The target is a pentapeptide repeat-containing protein, or possibly one domain of it: MEGNLNRKFDLHKKWVETIGKEGEMLKLDEVDLRSFDLSGILLEQAYLIECIFDHLRLENIDFHTSLLASSTFKNAYLDKCDFYKSDLRYTDFSNCVIKNSRFSKGDCWEAIFRNAYLLDCNLINVSFYLTDFSWARLENIDISVATFEETLLGGVTLKNIKGIEEAHIKSINIGTLEKPILLKSDEAKKWMLEKCEVSG

The starting binder is a 117-residue nanobody: QVQLVESGGGLVQAGGSLRLSCAASGIILKRSVSAWYRQDPGKQRALVARIINKRRIYYDDSVKGRFTISRDNAKNTVHLQMNSLKPEDTAVYYCNARPPGSREQYWGQGTQVTVSS

In silico complex, binder last:
């Protein structure tokens, strides 16, 4: 079992390094990765649908352009991870600590960041349709040209958020999914600016 | 070309059970968000239960503990097991599916559930 997965990792490494000429693209569907040490494993450009990364410490992991839809990272610690152009639809990052990580050009459609702490992260040009940031803490974050639509921000803490003026804020939900309180366009942007705590 | 066909509705006494089924063609439910909605006369459709995957399932508070949504990927069907039915559960129930990466939604024709006192 573990040996088979390690062989898949080796084939993927070769596939990435030879630009598809050798090896085999990593394809994991509904795989529980919690018992694996992913240090040094290449996970970019991989198919990782409905996989479980819960509780892991993920440091310096490159997930760029990977298909991660419906995968979970509940209670994980992420530092210097790269999700550039990743498919993060329906992912679950509840209760994560996420630091120094890039999500730019990612698709976070209905992703969950409930109670997560995001520090020093790049959210430039991310899609946040119905993304759940309820009770999350976002600090030192760049959301320039990100898209917000019915994004749940109830109970959120915002500190030092760059790019609110440049974001495409169609609507936010400052209530709950069951009892929405929708703010649209300029009203939503004003709310986020007023909510945002600024250092210095 | 996408079709969602509901079945399993009908008349049942309070306290009874029904199992609604939704067979899909032209869409693969494993990669879609599936849901059951209800519609009362003169009102908009309301979400009853939604399944993204086996670990991410939502229920309206009024049905928690009584209803169970499930998906059979091999048969490409989604089900709603309705237990301990109450007269207020009377409504037309609709299957809904949303394919990945799309705002498009597909609806079935609906199936009537009637719960008598």
């Amino acid at each position: 079992m573990e040996g088979n997965l390690n062989r898949k990792f080796d084939l993927h490494k070769k596939w990435v390094e030879t630009i598809g000429k050798e090896g085999e693209m990593l394809k994991l569907d509904e795989v529980d990765l919690r018992s694996f040490d992913l240090s040094g494993i290449l996970l970019e450009q991989a198919y990782l649908i409905e996989c479980i990364f819960d509780h892991l410490r993920l440091e310096n992991i490159d997930f760029h352009t990977s298909l991660l839809a419906s995968s979970t990272f509940k209670n994980a610690y992420l530092d210097k991870c790269d999700f550039y152009k990743s498919d993060l639809r329906y992912t679950d990052f509840s209760n994560c600590v996420i630091k120094n990580s890039r999500f730019s050009k990612g698709d976070c459609w209905e992703a969950i960041f409930r109670n997560a702490y995001l520090l020093d992260c790049n959210l430039i040009n991310v899609s946040f349709y119905l993304t759940d940031f309820s009770w999350a803490r976002l600090e030192n974050i760049d959301i320039s040209v990100a898209t917000f639509e019915e994004t749940l921000l109830g109970g959120v803490t915002l500190k030092n958020i760059k790019g609110i003026e440049e974001a495409h804020i169609k609507s936010i939900n400052i209530g709950t999914l069951e009892k929405p309180i929708l703010l649209k366009s300029d009203e939503a942007k004003k709310w986020m600016l007023e909510k945002c705590e600024v250092s210095g | 070309q996408v079709q969602l066909v509901e079945s399993g509705g009908g008349l049942v006494q309070a306290g009874g059970s029904l199992r609604l089924s939704c067979a899909a063609s032209g869409i693969i439910l494993k990669r879609s968000v599936s849901a059951w909605y209800r519609q009362d006369p003169g009102k908009q459709r309301a979400l009853v239960a939604r399944i993204i995957n086996k670990r991410r399932i939502y229920y309206d508070d009024s049905v928690k503990g009584r209803f169970t949504i499930s998906r059979d990927n091999a048969k490409n069907t989604v089900h709603l097991q309705m237990n301990s039915l109450k007269p207020e559960d009377t409504a037309v129930y609709y299957c809904n599916a949303r394919p990945p990466g799309s705002r498009e939604q597909y609806w079935g024709q609906g199936t009537q559930v009637t719960v008598s006192s």

The site is made mostly of target loops. Tyr90, Trp109, Ile49 and Ile112 offer surfaces to pack against, while Asp29, Glu30, Asp87, Asp107 and Glu110 supply negative charge, interrupted by Arg89. The nanobody approaches with all three of its binding loops, CDR1, CDR2 and CDR3. Numbering runs sequentially along each chain and follows no antibody scheme.

Nothing here was measured in a lab: the structures and the effects on binding are all computational predictions. Each mutant is built on the baseline, the best design so far, and compared with it.

The first mutant makes two swaps in CDR3, Pro100 to Leu and Arg103 to Asn, which together neither help nor hurt predicted binding. Pro100 only grazes the target's Arg89, whereas leucine reaches far enough to pack against Tyr90. Meanwhile, the short, neutral asparagine gives up Arg103's salt bridge to the target's Glu149 and most of its packing on Trp109 and Tyr129. Gains and losses may simply cancel, and the baseline stays as it is.

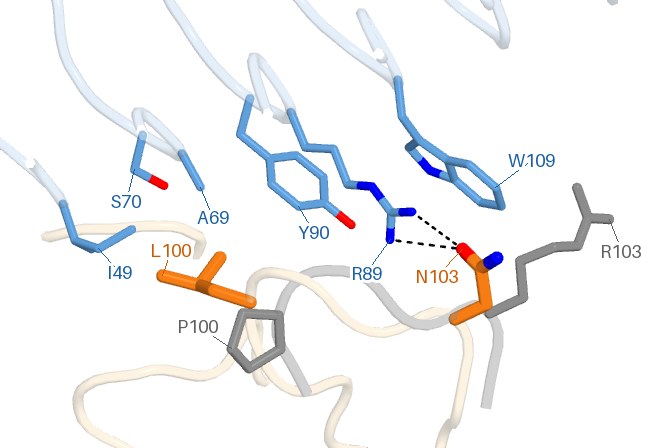
Pro100 to Leu and Arg103 to Asn near the target's Arg89, Tyr90 and Trp109, with the old binder laid onto the new pose, old side chains in gray, new ones in orange and target residues in blue. Each close-up shows one of several predicted models, with close polar atoms joined by dashes; a bond that most other predictions lack is treated as absent in the text.

With Pro100 to Tyr and Gly101 to Glu, the nanobody is predicted to perform far better than the baseline. Tyr100 settles against the target's Ile49, Ala69, Ser70 and Tyr90, hydrogen bonds to Ser70, and makes a backbone hydrogen bond to Arg89. Glu101, like the glycine before it, only brushes the target. A broad ring with a polar tip seems well suited to this partly greasy, partly polar patch, though the paired swaps cannot be credited separately. Both carry forward.

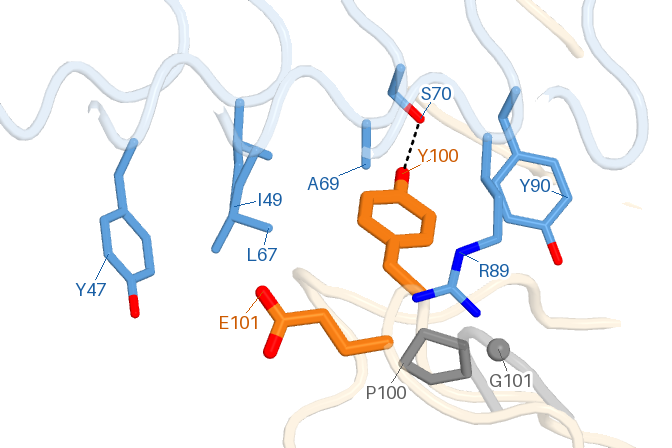
Pro100 to Tyr and Gly101 to Glu, with the target's Ile49, Ala69, Ser70, Arg89 and Tyr90.

Val33 to Ile, in CDR1, goes up against this baseline, and the predicted advantage lies with the baseline. Either side chain rests on the target's Tyr90, but with isoleucine present, the binder's Tyr100 loses its own contact with that ring. One extra carbon may be enough to crowd a neighbor, so valine stays.

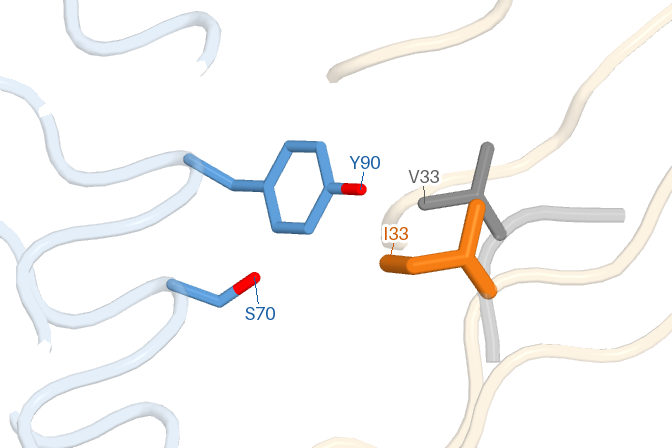
Val33 to Ile beside the target's Ser70 and Tyr90.

Next comes Tyr100 to Glu, which badly hurts predicted binding. Glutamate keeps the backbone hydrogen bond to the target's Arg89 and still touches Tyr90, but the packing on Ile49, Ala69 and Ser70 disappears, along with the hydrogen bond to Ser70. A flexible, charged side chain is probably a poor cover for this patch. The baseline keeps its tyrosine.

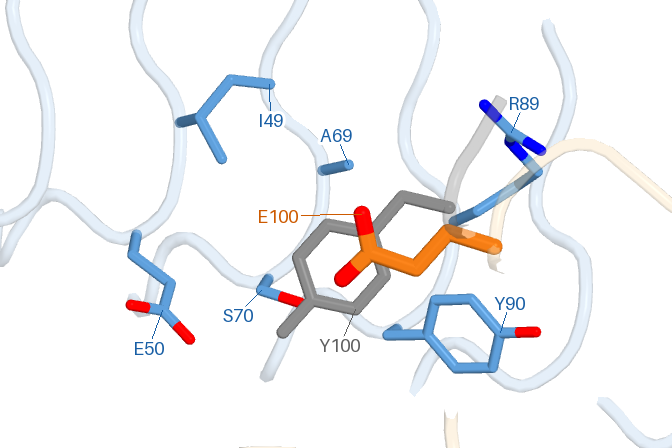
Tyr100 to Glu among the target's Ile49, Glu50, Ala69, Ser70, Arg89 and Tyr90.

The Arg50 to Asn mutant, in CDR2, is expected to bind better than the baseline. Arg50 forms a salt bridge with the target's Glu110, and asparagine makes no lasting contact at all. The neighbors adjust, however: the binder's Arg98 takes over Glu110, Tyr100 extends its packing to the target's Glu50, and Arg103 gains a salt bridge to Asp87, while a few other contacts fall away. The benefit may come from this wider rearrangement, a reminder to look beyond the swapped residue. Asn50 joins the baseline.

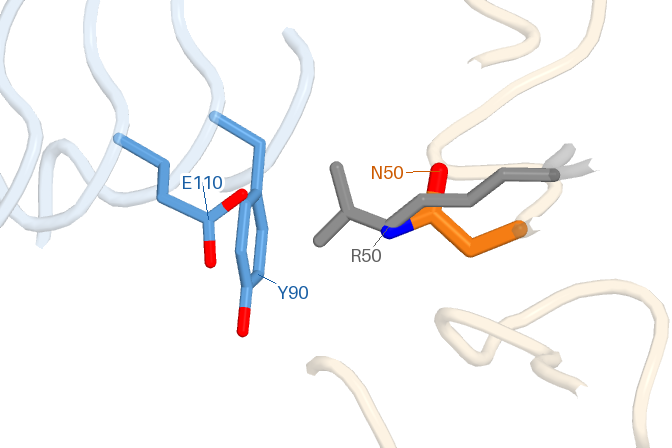
Arg50 to Asn near the target's Tyr90 and Glu110.

Ser102 to Glu versus the baseline is a predicted tie. This CDR3 residue hydrogen bonds to the target's Arg89 through its backbone, which glutamate does just as serine does. The new side chain finds no partner, and the swap is left behind.

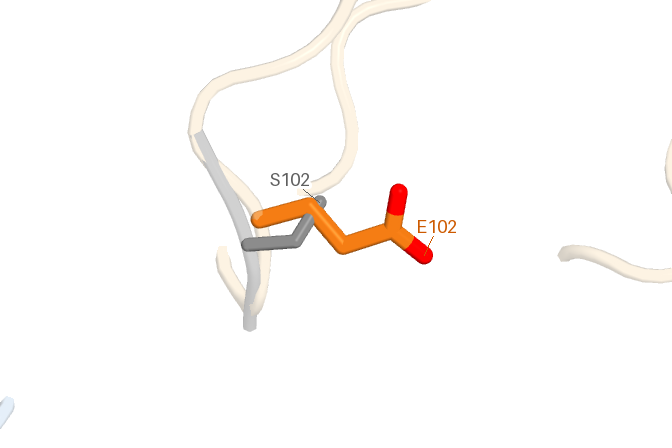
Ser102 to Glu, with no target residue close enough to be drawn.

Asn50 back to Arg, combined with Arg103 to Tyr, makes no real difference to computed binding. Arg50 reclaims the target's Glu110, and the binder's Arg98 loses it. At 103, arginine bridges to the target's Asp87 and Asp107 but sits close to the like charge of Arg89. Tyrosine instead packs on Arg89 and Trp109 and hydrogen bonds to Asp107. Since Arg50 did worse than asparagine earlier, Tyr103 may be making up the difference, but it is not tested alone. Neither swap is kept.

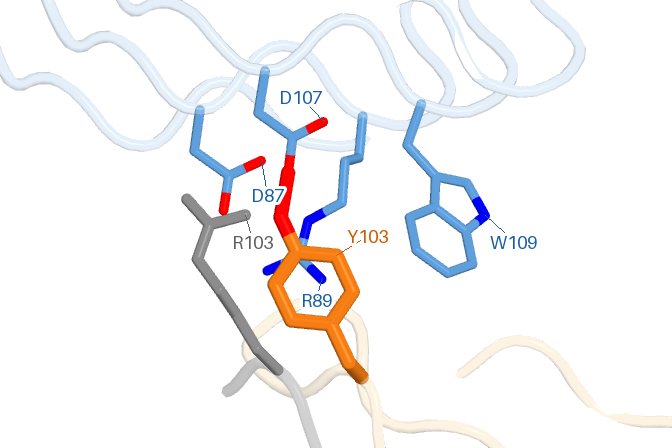
Arg103 to Tyr among the target's Asp87, Arg89, Asp107 and Trp109.

Back in CDR1, the Arg31 to Lys mutant performs on par with the baseline in the predictions. Arginine makes only glancing contact with the target's Asp29, while lysine forms a salt bridge to it. Charge pairs at the edge of an interface often add little, because water already serves both partners well, and that may be the case here. The baseline is unchanged.

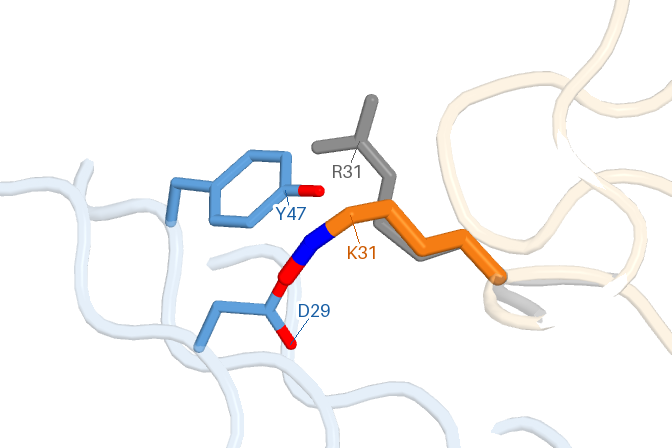
Arg31 to Lys near the target's Asp29 and Tyr47.

Set Arg56 to Ile and Glu101 to Phe against the baseline, and the baseline has a large predicted advantage. Arg56, in CDR2, hydrogen bonds to the backbone of the target's Tyr90 and Glu110 and lies against Ile112, while Glu101 rests on Ile49. The mutant cannot be placed on the target with confidence, so there are no new contacts to read. Isoleucine's side chain cannot make arginine's hydrogen bonds, but the bulky phenylalanine could also be responsible. Both are dropped.

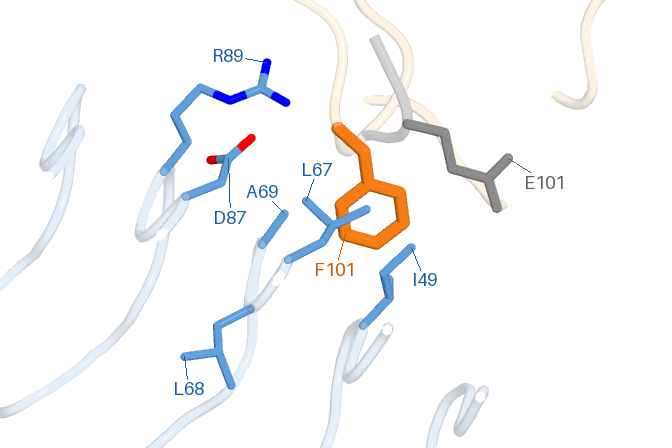
Glu101 to Phe, with the mutant laid onto the earlier design's pose near the target's Ile49, Leu67, Asp87 and Arg89.

Arg98 to Val, in CDR3, sharply weakens predicted binding. Arg98 holds the salt bridge to the target's Glu110, and the short, uncharged valine has no stable contact to offer. The binder's Tyr100 also loses its packing on Glu50 and Ser70. With Arg50 already gone, this swap probably leaves Glu110 without a charged partner and loosens the loop as well. Arg98 stays.

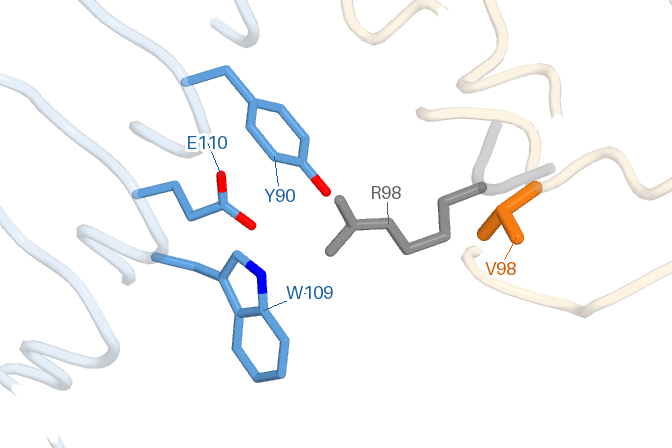
Arg98 to Val near the target's Tyr90, Trp109 and Glu110.

A mutant carrying Glu101 to Ser and Ser102 to Phe is predicted to perform worse than the baseline. Serine at 101 just skims the target's Ile49 and Leu67, where glutamate packs on Ile49. Phe102 preserves the backbone hydrogen bond to Arg89, but its ring gains nothing. Lost packing or an exposed greasy ring could explain the decline, and neither swap goes forward.

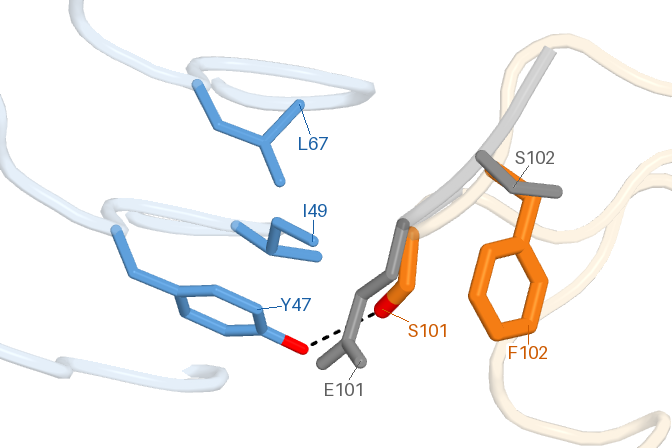
Glu101 to Ser and Ser102 to Phe, with the target's Tyr47, Ile49 and Leu67.

Arg56 to Glu versus the baseline comes out heavily in the baseline's favor for predicted binding. Again no reliable pose emerges, and this time position 56 is the only change. Arginine can donate hydrogen bonds to backbone carbonyls at the target's Tyr90 and Glu110. Glutamate cannot, and it brings negative charge toward an acidic area. Both replacements at 56 remove those donors, which suggests that they help anchor the nanobody. The arginine remains.

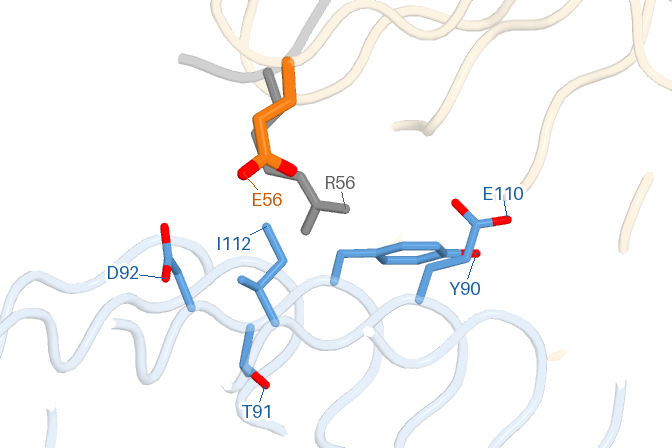
Arg56 to Glu beside the target's Tyr90, Thr91, Asp92, Glu110 and Ile112.

Pairing Arg31 to Lys with Arg55 to Asp helps predicted binding. Lys31 again bridges to the target's Asp29. In CDR2, Arg55 sits near the target's Lys74, one positive charge beside another, and aspartate removes that pairing without making a lasting contact of its own. Because Lys31 alone was a tie on this same baseline, the gain likely comes from Asp55, by itself or together with the lysine. The binder's Tyr100 loses its hydrogen bond to Ser70 along the way. Both swaps enter the baseline.

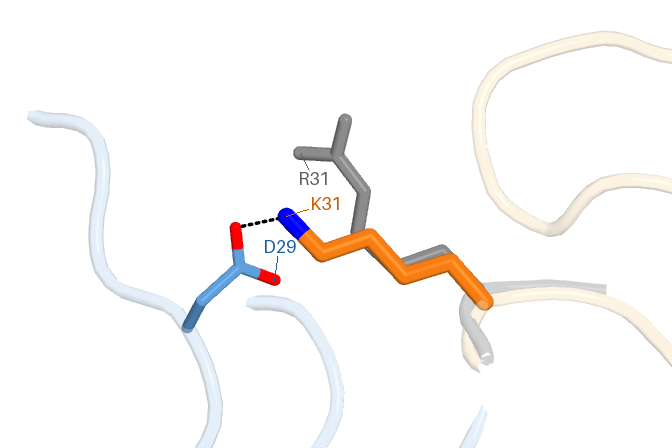
Arg31 to Lys next to the target's Asp29.

The mutant with Pro99 to Tyr and Glu101 to Leu falls far short of the baseline in computed binding. Tyr99, like proline, hardly reaches the target's Arg89. Leu101 packs on Tyr47, where glutamate lightly touches Ile49 and Leu67, and the binder's Tyr100 even recovers its hydrogen bond to Ser70. These contacts do not explain the drop. Proline may help hold CDR3 in shape, or glutamate may matter more than it appears to. Both original residues stay.

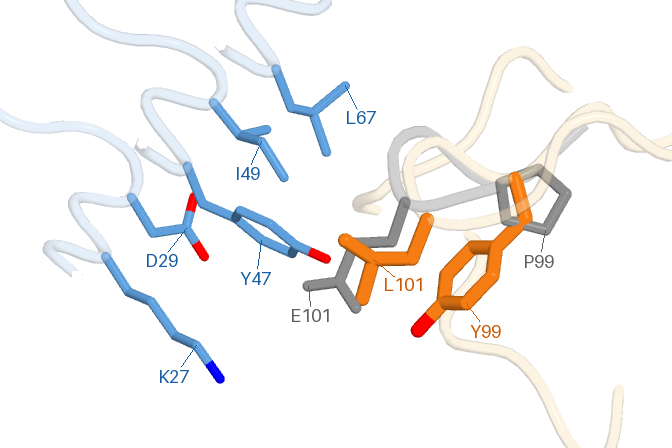
Pro99 to Tyr and Glu101 to Leu, with the target's Asp29, Tyr47, Ile49 and Leu67.

Tyr100 to Phe versus the baseline gives a large predicted advantage to the baseline. Phenylalanine packs on the same target residues, Ile49, Glu50, Ala69, Ser70 and Tyr90, and keeps the backbone hydrogen bond to Arg89. Only the hydroxyl is missing, and its bond to Ser70 is already absent in this baseline, so the contacts leave the result unexplained. Tyrosine is retained.

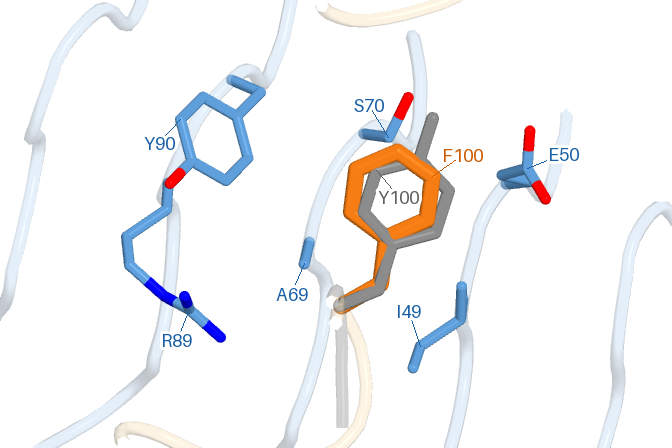
Tyr100 to Phe among the target's Ile49, Glu50, Ala69, Ser70, Arg89 and Tyr90.

The best design overall therefore carries Arg31 to Lys, Arg50 to Asn, Arg55 to Asp, Pro100 to Tyr and Gly101 to Glu. It is predicted to bind far better than the starting nanobody, with a confidently modelled interface.

Its sequence is: QVQLVESGGGLVQAGGSLRLSCAASGIILKKSVSAWYRQDPGKQRALVANIINKDRIYYDDSVKGRFTISRDNAKNTVHLQMNSLKPEDTAVYYCNARPYESREQYWGQGTQVTVSS

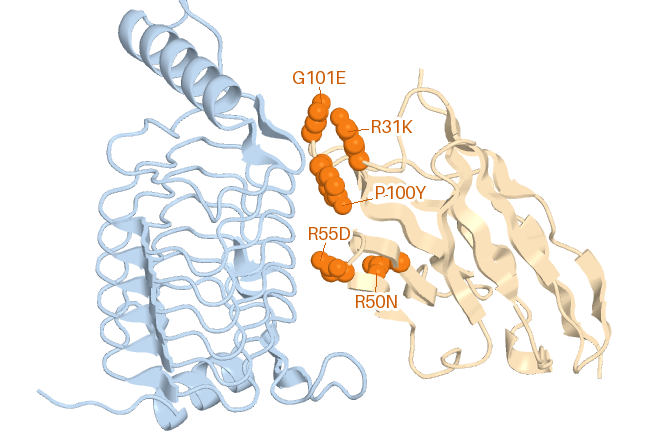
The whole final complex, with the target in pale blue, the binder in pale orange and the side chains that differ from the start as orange spheres.

For this target, the predictions favor a binder built around Tyr100, Arg56 and Arg98. Position 100 wants tyrosine on the target's Ile49, Ala69, Ser70 and Tyr90 patch, with neither glutamate nor phenylalanine an adequate substitute. Position 56 wants a long hydrogen bond donor that reaches the backbone at Tyr90 and Glu110, and position 98 wants a positive charge for Glu110, with asparagine preferred at 50 when swapped alone.

Around that core, the binder's Lys30, Lys31 and Arg103 meet target acids, though 31 accepts arginine too and 103 may accept tyrosine. Position 102 works through its backbone and tolerates glutamate. The predictions argue against extra bulk at 33 and, more tentatively, against a positive charge at 55 near the target's Lys74. Pro99 and Glu101 are best left in place, since every mutant that replaces either fares worse, although always with another swap alongside.